Engineer: What is the target?

Analyst: Methylated-DNA--protein-cysteine methyltransferase, a DNA repair protein, from an Ignavibacteria bacterium. The site is a helical surface with its neighboring loops.

Engineer: The target sequence, possibly a single domain, is: MPELFSHIDFINSPIGAICIRASERGITDIFFTDEKHEDKLSKNQFIKKCKIELNEYFEGKRELFTVPIDMYGTKFQKLVWYELLKIPFGDTISYLALASRLGNKNKIRAVAKANAQNKISIIVPCHRVISSNGDLTGYSGGLWRKKWLIEHEEKIKYNRKQLTFFES

The 70-residue starting minibinder is: MSEEEEETEEERRIRKLKLIQEFFYSIPMLYLLNNSDDDDDDDGDDDDDVNNDPEYLGILQQQQEAIDKV

A model of the two together, with the target as the first chain:
């Protein structure tokens, strides 16, 4: 059940409109929507910061987010989501690897379910988890957006690697 | 692999952020693991007390303050 006094705003992105919700503790939801909504010019401090950081992410200027997040969920969901936060920008891991990091390699299906139940897209990087054979599965925003996000991050990481003389 | 002495100030800030965020994401996980009654089912349960647990929220606030200082 959503909080009665949560704050809401919207931004545009290369892959569609994004809805942002926040509580008094931080960002609670980031999700893609097909409905057009006008920017509400929210005065909420977390939403303002989140909009800036997401715009910088899409521009290829930001890899790390610093806006406070307020992850609402079960204990198991939180354990999975915290492990997701450790996956570096431009990297992907398998569902098996994620489950193994949590000490629960026998619970791959439950870990994959919790990954798909992520409410804070992009910042909690559920898009960085793929099947062992490289197939994309289970993204609430649609698999084309998951692919786009993975490729966006790989492209930015590759371009930065090409610009460093130390590595060429 | 040698490490250069001439890391820029921005590169140093980003490296500190990565370390702080990676390290501090482990602390809430350890709290959640250690404060289990061991009778909890890991699958499908709704645990509203965790979401509003003052000690858990205090840990998160402490992490955010460390991030904000970088």
């Amino acid at each position: 059940m959503p909080e009665l006094f949560s704050h809401i705003d919207f931004i545009n992105s290369p892959i569609g409109a994004i809805c942002i919700r926040a509580s008094e503790r931080g960002i609670t939801d980031i999700f893609f929507t097909d409905e057009k909504h006008e920017d509400k010019l929210s005065k909420n401090q977390f939403i303002k910061k989140c909009k800036i950081e997401l715009n910088e992410y899409f521009e290829g200027k930001r890899e790390l987010f610093t806006v406070p997040i307020d992850m609402y969920g079960t204990k198991f969901q939180k354990l999975v989501w915290y492990e997701l936060l450790k996956i570096p920008f431009g990297d992907t891991i398998s569902y098996l690897a994620l489950a193994s990091r949590l000490g629960n390699k026998n619970k791959i299906r439950a870990v994959a379910k919790a990954n798909a139940q992520n409410k804070i897209s992009i910042i909690v990087p559920c898009h960085r988890v793929i099947s062992s054979n490289g197939d994309l599965t289970g993204y609430s925003g649609g698999l084309w957006r998951k692919k786009w996000l993975i490729e966006h991050e790989e492209k930015i990481k590759y371009n930065r690697k090409q610009l460093t003389f130390f590595e060429s | 692999m040698s490490e250069e002495e001439e890391e820029t100030e921005e590169e140093r800030r980003i490296r500190k952020l990565k370390l702080i965020q990676e390290f501090f994401y482990s602390i809430p996980m350890l709290y959640l693991l250690n404060n289990s009654d061991d009778d909890d089912d890991d699958d499908g349960d709704d645990d509203d007390d965790v979401n509003n647990d003052p000690e858990y929220l205090g840990i998160l606030q402490q992490q955010q303050e460390a991030i904000d200082k970088v």

Analyst: Every structure here, like every gain, loss or neutral effect, is a computational estimate and not a measurement.

Engineer: What does valine in place of Leu57, in the binder's third helix, do to binding?

Analyst: Predicted binding weakens. Neither the start nor this mutant has a reliable bound structure, so contacts cannot say why.

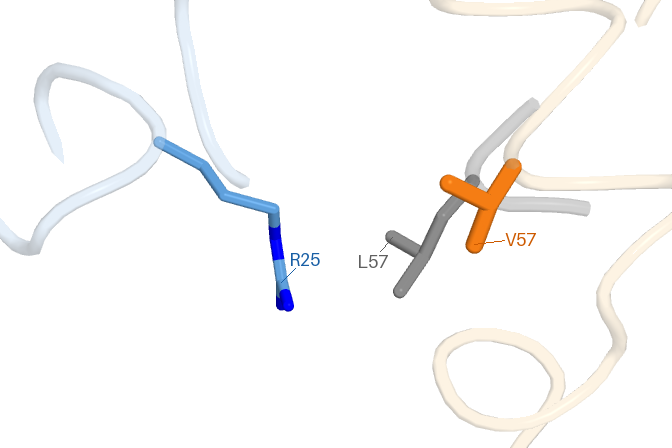
Valine in place of Leu57 near target Arg25, with the old side chain gray, the new one orange and target residues blue. The close-ups each come from a single predicted structure, whose polar contacts are dashed; only those that persist from model to model count as bonds in the text.

Engineer: Does isoleucine in place of both Leu33, in the first helix, and Leu57 leave binding intact?

Analyst: No, it impairs predicted binding. The placement stays uncertain, and neither replacement can be blamed alone.

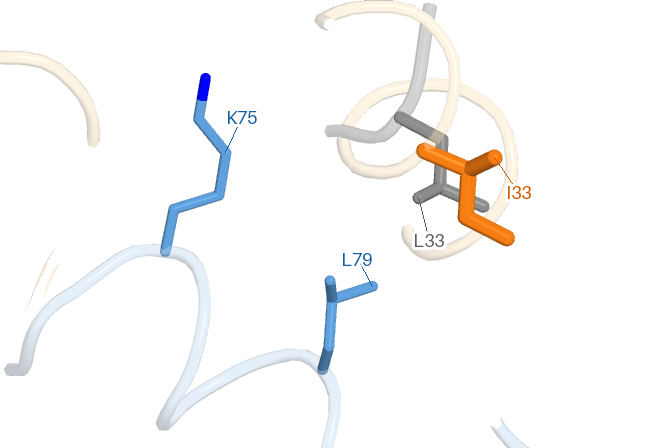
Isoleucine in place of Leu33, with target Lys75 and Leu79.

Engineer: With serine in place of Asp46, in the second helix, and isoleucine in place of Leu57, would the binder lose grip?

Analyst: Yes, its modelled grip loosens, again without a trustworthy placement. Valine and isoleucine suit helices less than leucine, a possible thread through these mutants.

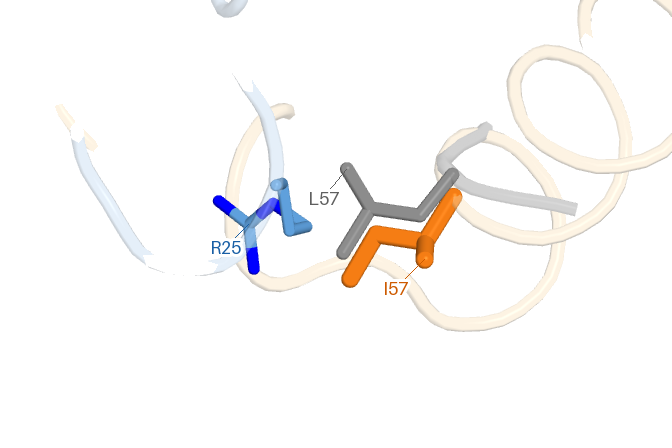
Isoleucine in place of Leu57, with target Arg25.

Engineer: How does valine in place of Pro28, in the first helix, rank against the reference, our best design so far?

Analyst: Far above it in predicted binding, so this becomes the reference. The binder now has a defined placement, with Val28 against target Tyr82. Proline lacks the backbone hydrogen a helix needs, so removing it probably steadies the helix, while valine offers the ring a nonpolar partner.

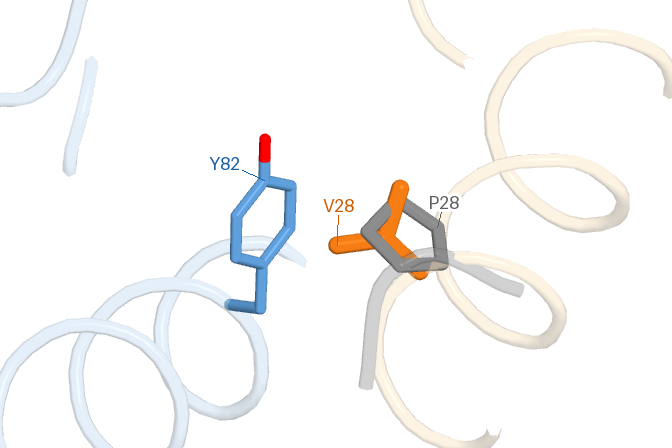
Valine in place of Pro28, with target Tyr82.

Engineer: I only have budget for improvements. Does asparagine in place of Val50, in the second helix, qualify?

Analyst: It doesn't; predicted binding is flat. Valine rests against target Lys75 and Lys78, while asparagine only grazes them, suggesting that this packing contributes little.

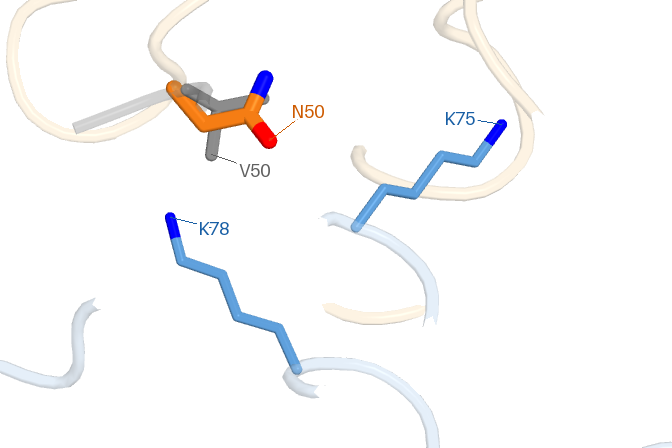
Asparagine in place of Val50, with target Lys75 and Lys78.

Engineer: What consequence does proline in place of Leu57 have?

Analyst: Computed binding becomes weaker. Leucine lies against target Arg25, which proline scarcely reaches. Proline may also disturb the third helix.

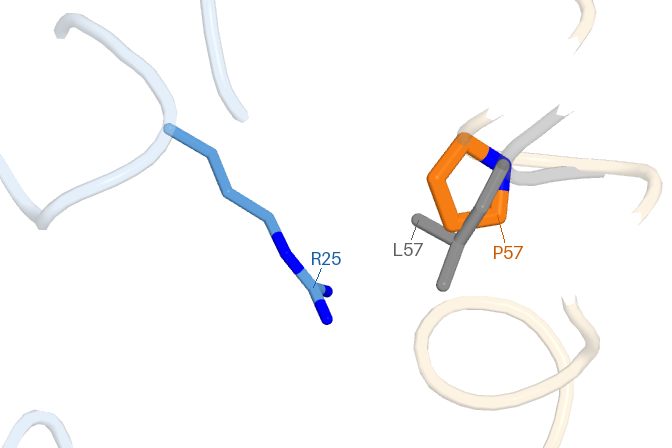
Proline in place of Leu57, with target Arg25.

Engineer: Does tyrosine in place of Leu57 preserve binding?

Analyst: Yes, predicted binding is essentially untouched. The ring keeps the packing with target Arg25, and tyrosine adds a hydrogen bond to target Asp70. Binder Tyr56 gains one to target Lys78, and binder Asn51 switches backbone partners from target Met71 to Gly73. With no net benefit, Leu57 stays.

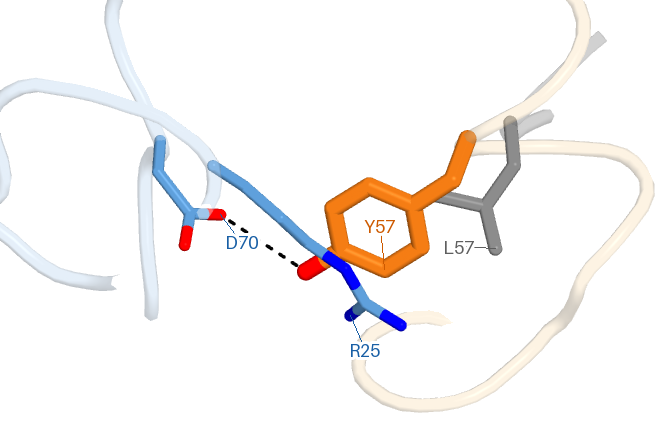
Tyrosine in place of Leu57, with target Arg25 and Asp70.

Engineer: Would aspartate in place of Leu57 cost the binder grip?

Analyst: Yes, its modelled grip loosens, although packing with target Arg25 gives way to a salt bridge and binder Asp48 forms another with target Lys75. I infer that position 57 needs a bulky, helix-compatible side chain more than an opposite charge.

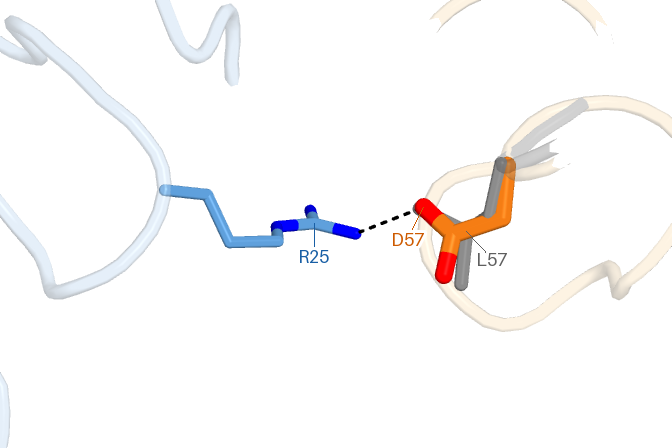
Aspartate in place of Leu57, with target Arg25.

Engineer: Where does glutamate in place of Tyr56, also in the third helix, rank?

Analyst: Level with the reference, by prediction. Tyrosine leans on target Lys78 and hydrogen-bonds to target Tyr82. Glutamate keeps a hydrogen bond there and forms a salt bridge with the lysine, apparently an even trade.

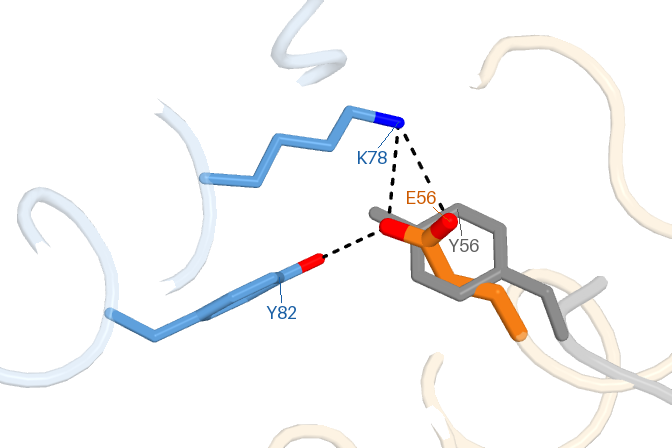
Glutamate in place of Tyr56, with target Lys78 and Tyr82.

Engineer: Do glycine in place of Asp48 and leucine in place of Val50, both in the second helix, earn a share of my budget?

Analyst: They don't; computed binding is flat. Glycine loses aspartate's faint contact with target Lys75, and leucine keeps target Lys78 but leaves Lys75. Binder Ser26 gains a hydrogen bond to target Lys86, without overall benefit.

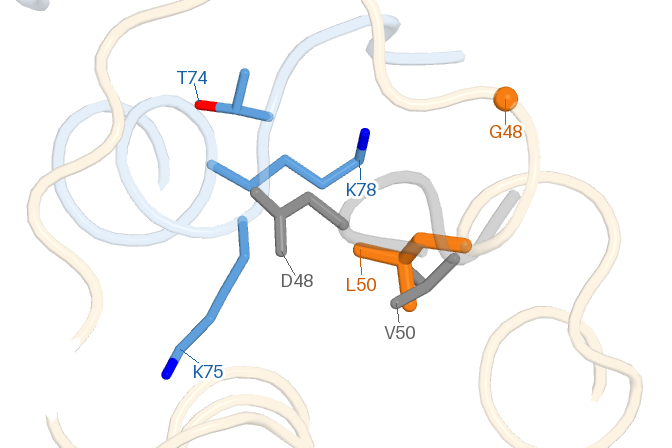
Leucine in place of Val50 and glycine in place of Asp48, with target Thr74, Lys75 and Lys78.

Engineer: How does phenylalanine in place of Leu60, in the third helix, affect binding?

Analyst: Predicted binding becomes weaker. Phenylalanine presses against target Tyr82, which leucine only brushes, but binder Val50 loses contact with target Lys78. The larger ring may crowd its neighbors, though the contacts don't settle this.

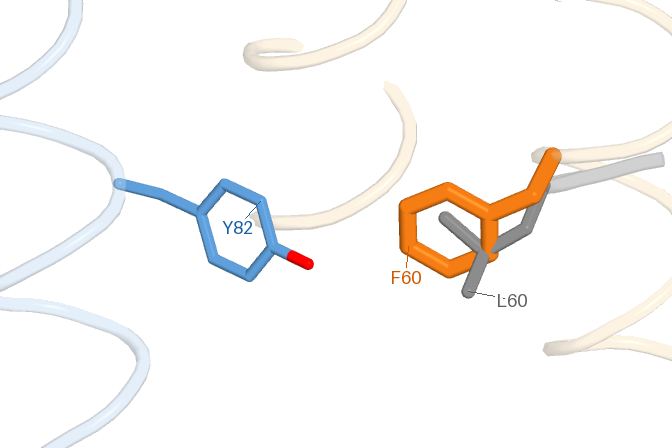
Phenylalanine in place of Leu60, with target Tyr82.

Engineer: Does binding survive methionine in place of Leu17, in the first helix, with proline in place of loop residue Asp40?

Analyst: Yes, it is essentially unchanged in the model. Leucine skims target Leu64 and Thr66, whereas methionine settles on Thr66. Aspartate skims target Lys107, whereas proline rests on it and Phe76. These firmer contacts bring no evident gain.

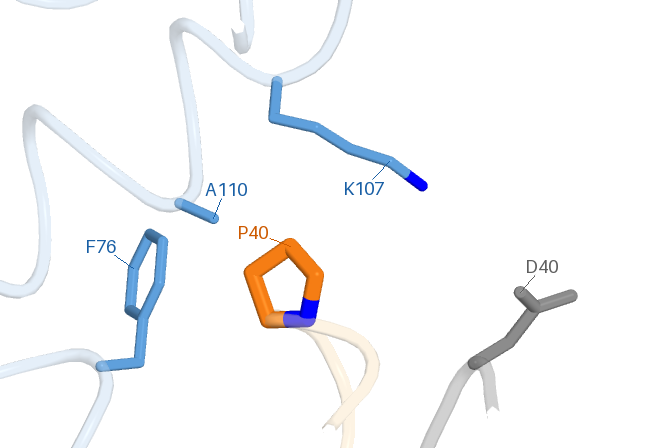
Proline in place of Asp40, with target Phe76, Lys107 and Ala110, the old binder laid onto the new pose.

Engineer: With aspartate in place of Glu22 and leucine in place of Val28, both in the first helix, would grip be lost?

Analyst: No, the predicted grip tightens, and this becomes the reference. Asp22 lies against target Lys86, where glutamate has no lasting contact. Leu28 still meets target Tyr82, and leucine generally favors helices more than valine. Binder Leu32 also reaches Tyr82 and binder Ser26 hydrogen-bonds to Lys86, while binder Val50 eases off target Lys78. The first helix may seat better, but neither replacement can take the credit alone.

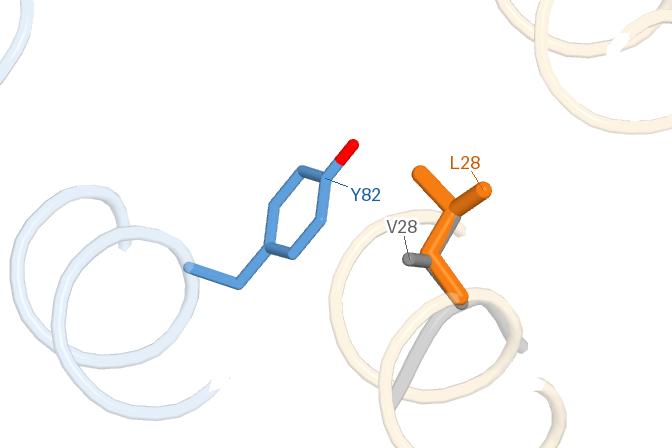
Leucine in place of Val28, with target Tyr82.

Engineer: How does proline in place of loop residue Asp45 rank?

Analyst: Level with the new reference in predicted binding. Aspartate has no persistent target contact and proline only grazes target Thr74, so the position seems peripheral.

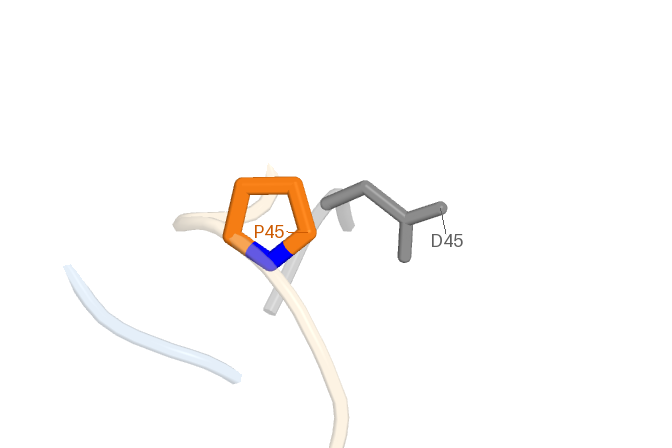
Proline in place of Asp45, the old binder laid onto the new pose, with no target residue close enough to draw.

Engineer: Does phenylalanine in place of Leu32, in the first helix, with tyrosine in place of Val50 qualify for my budget?

Analyst: It doesn't; predicted binding goes down. Phenylalanine meets target Lys78, Leu79 and Tyr82, just as leucine does. Tyr50 trades valine's light touch on Lys78 for packing against target Lys75. Either ring could be too bulky, but the contacts don't reveal the cause.

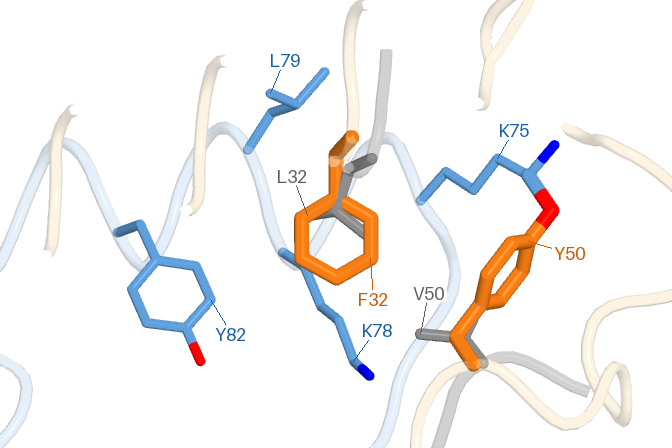
Phenylalanine in place of Leu32 and tyrosine in place of Val50, with target Lys75, Lys78, Leu79 and Tyr82.

Engineer: What follows from proline in place of Asp45 together with valine in place of Asp46?

Analyst: No appreciable change in computed binding. Neither aspartate holds the target steadily, and the replacements merely brush target Thr74 and Gly73, respectively. A new salt bridge between binder Asp40 and target Lys107 yields no net gain.

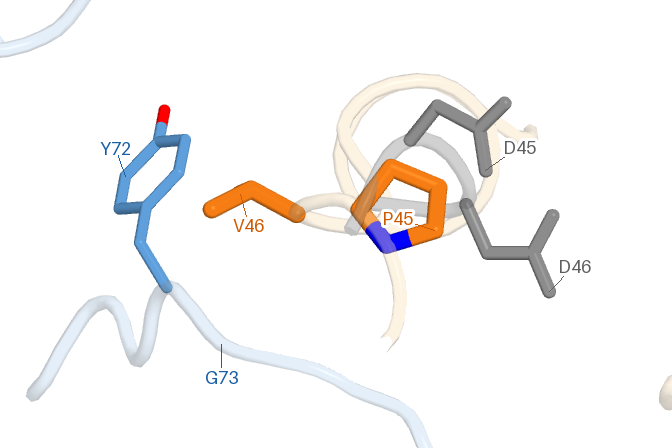
Valine in place of Asp46 and proline in place of Asp45, with target Tyr72 and Gly73, the old binder laid onto the new pose.

Engineer: Do proline in place of loop residue Asp42 and asparagine in place of Asp48 leave binding intact?

Analyst: Yes, predicted binding is about the same. Where the aspartates have no stable partners, Pro42 nestles against target Phe76 and Ala110, and Asn48 against target Tyr72. Backbone hydrogen bonds also appear nearby. This acidic stretch may be too flexible to profit from added contacts.

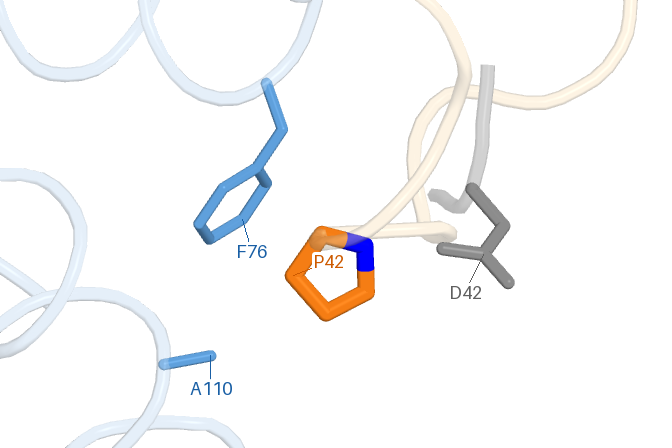
Proline in place of Asp42, with target Phe76 and Ala110, the old binder laid onto the new pose.

Engineer: Would glutamine in place of Leu32 cost grip?

Analyst: Yes, the modelled grip loosens. Glutamine keeps target Lys78 and Leu79 but loses Tyr82, and a new salt bridge from binder Glu11 to target Arg160 doesn't compensate. A polar amide probably suits this largely nonpolar patch poorly.

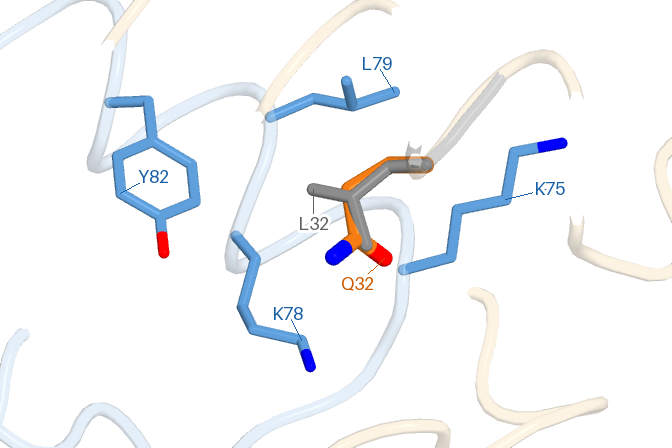
Glutamine in place of Leu32, with target Lys75, Lys78, Leu79 and Tyr82.

Engineer: Which design is best overall?

Analyst: The one with aspartate in place of Glu22 and leucine in place of Pro28. Its predicted binding is far better than the start's, and its modelled interface is confident.

Its sequence is: MSEEEEETEEERRIRKLKLIQDFFYSILMLYLLNNSDDDDDDDGDDDDDVNNDPEYLGILQQQQEAIDKV

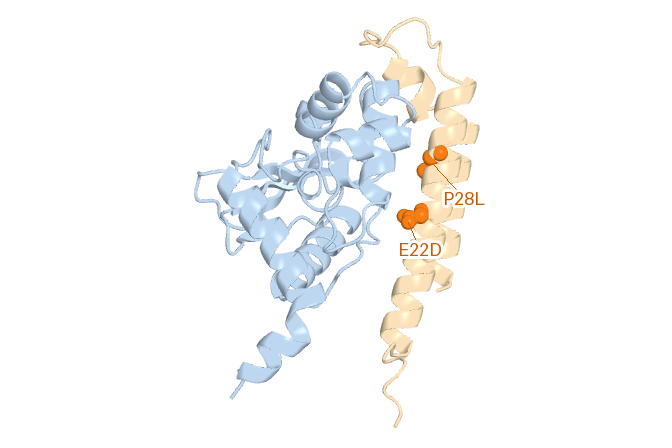
The whole final complex, target pale blue and binder pale orange, with side chains that differ from the start as orange spheres.

Engineer: So what does this target want from a binder?

Analyst: The predictions favor an unbroken first helix with a largely nonpolar face. Binder Tyr25, Leu28, Met29 and Leu32 surround target Tyr82, while Met29, Leu32 and Leu33 cover target Leu79. Binder Ile14, Leu17 and Lys18 meet target Leu64, and Asp22 and Ser26 give target Lys86 polar partners. Of these positions, 28 and 32 have the clearest evidence, favoring aliphatic side chains.

Beyond that helix, binder Asn51 and Asn52 hydrogen-bond to target Arg25. The predictions favor leucine or tyrosine at binder position 57 against that arginine, and accept tyrosine or glutamate at 56 as a hydrogen-bond partner for target Tyr82.

They disfavor proline at 28, glutamine at 32, phenylalanine at 60, rings at 32 and 50 together, and valine, proline or aspartate at 57. Extra contacts from the binder's acidic stretch bring no predicted gain.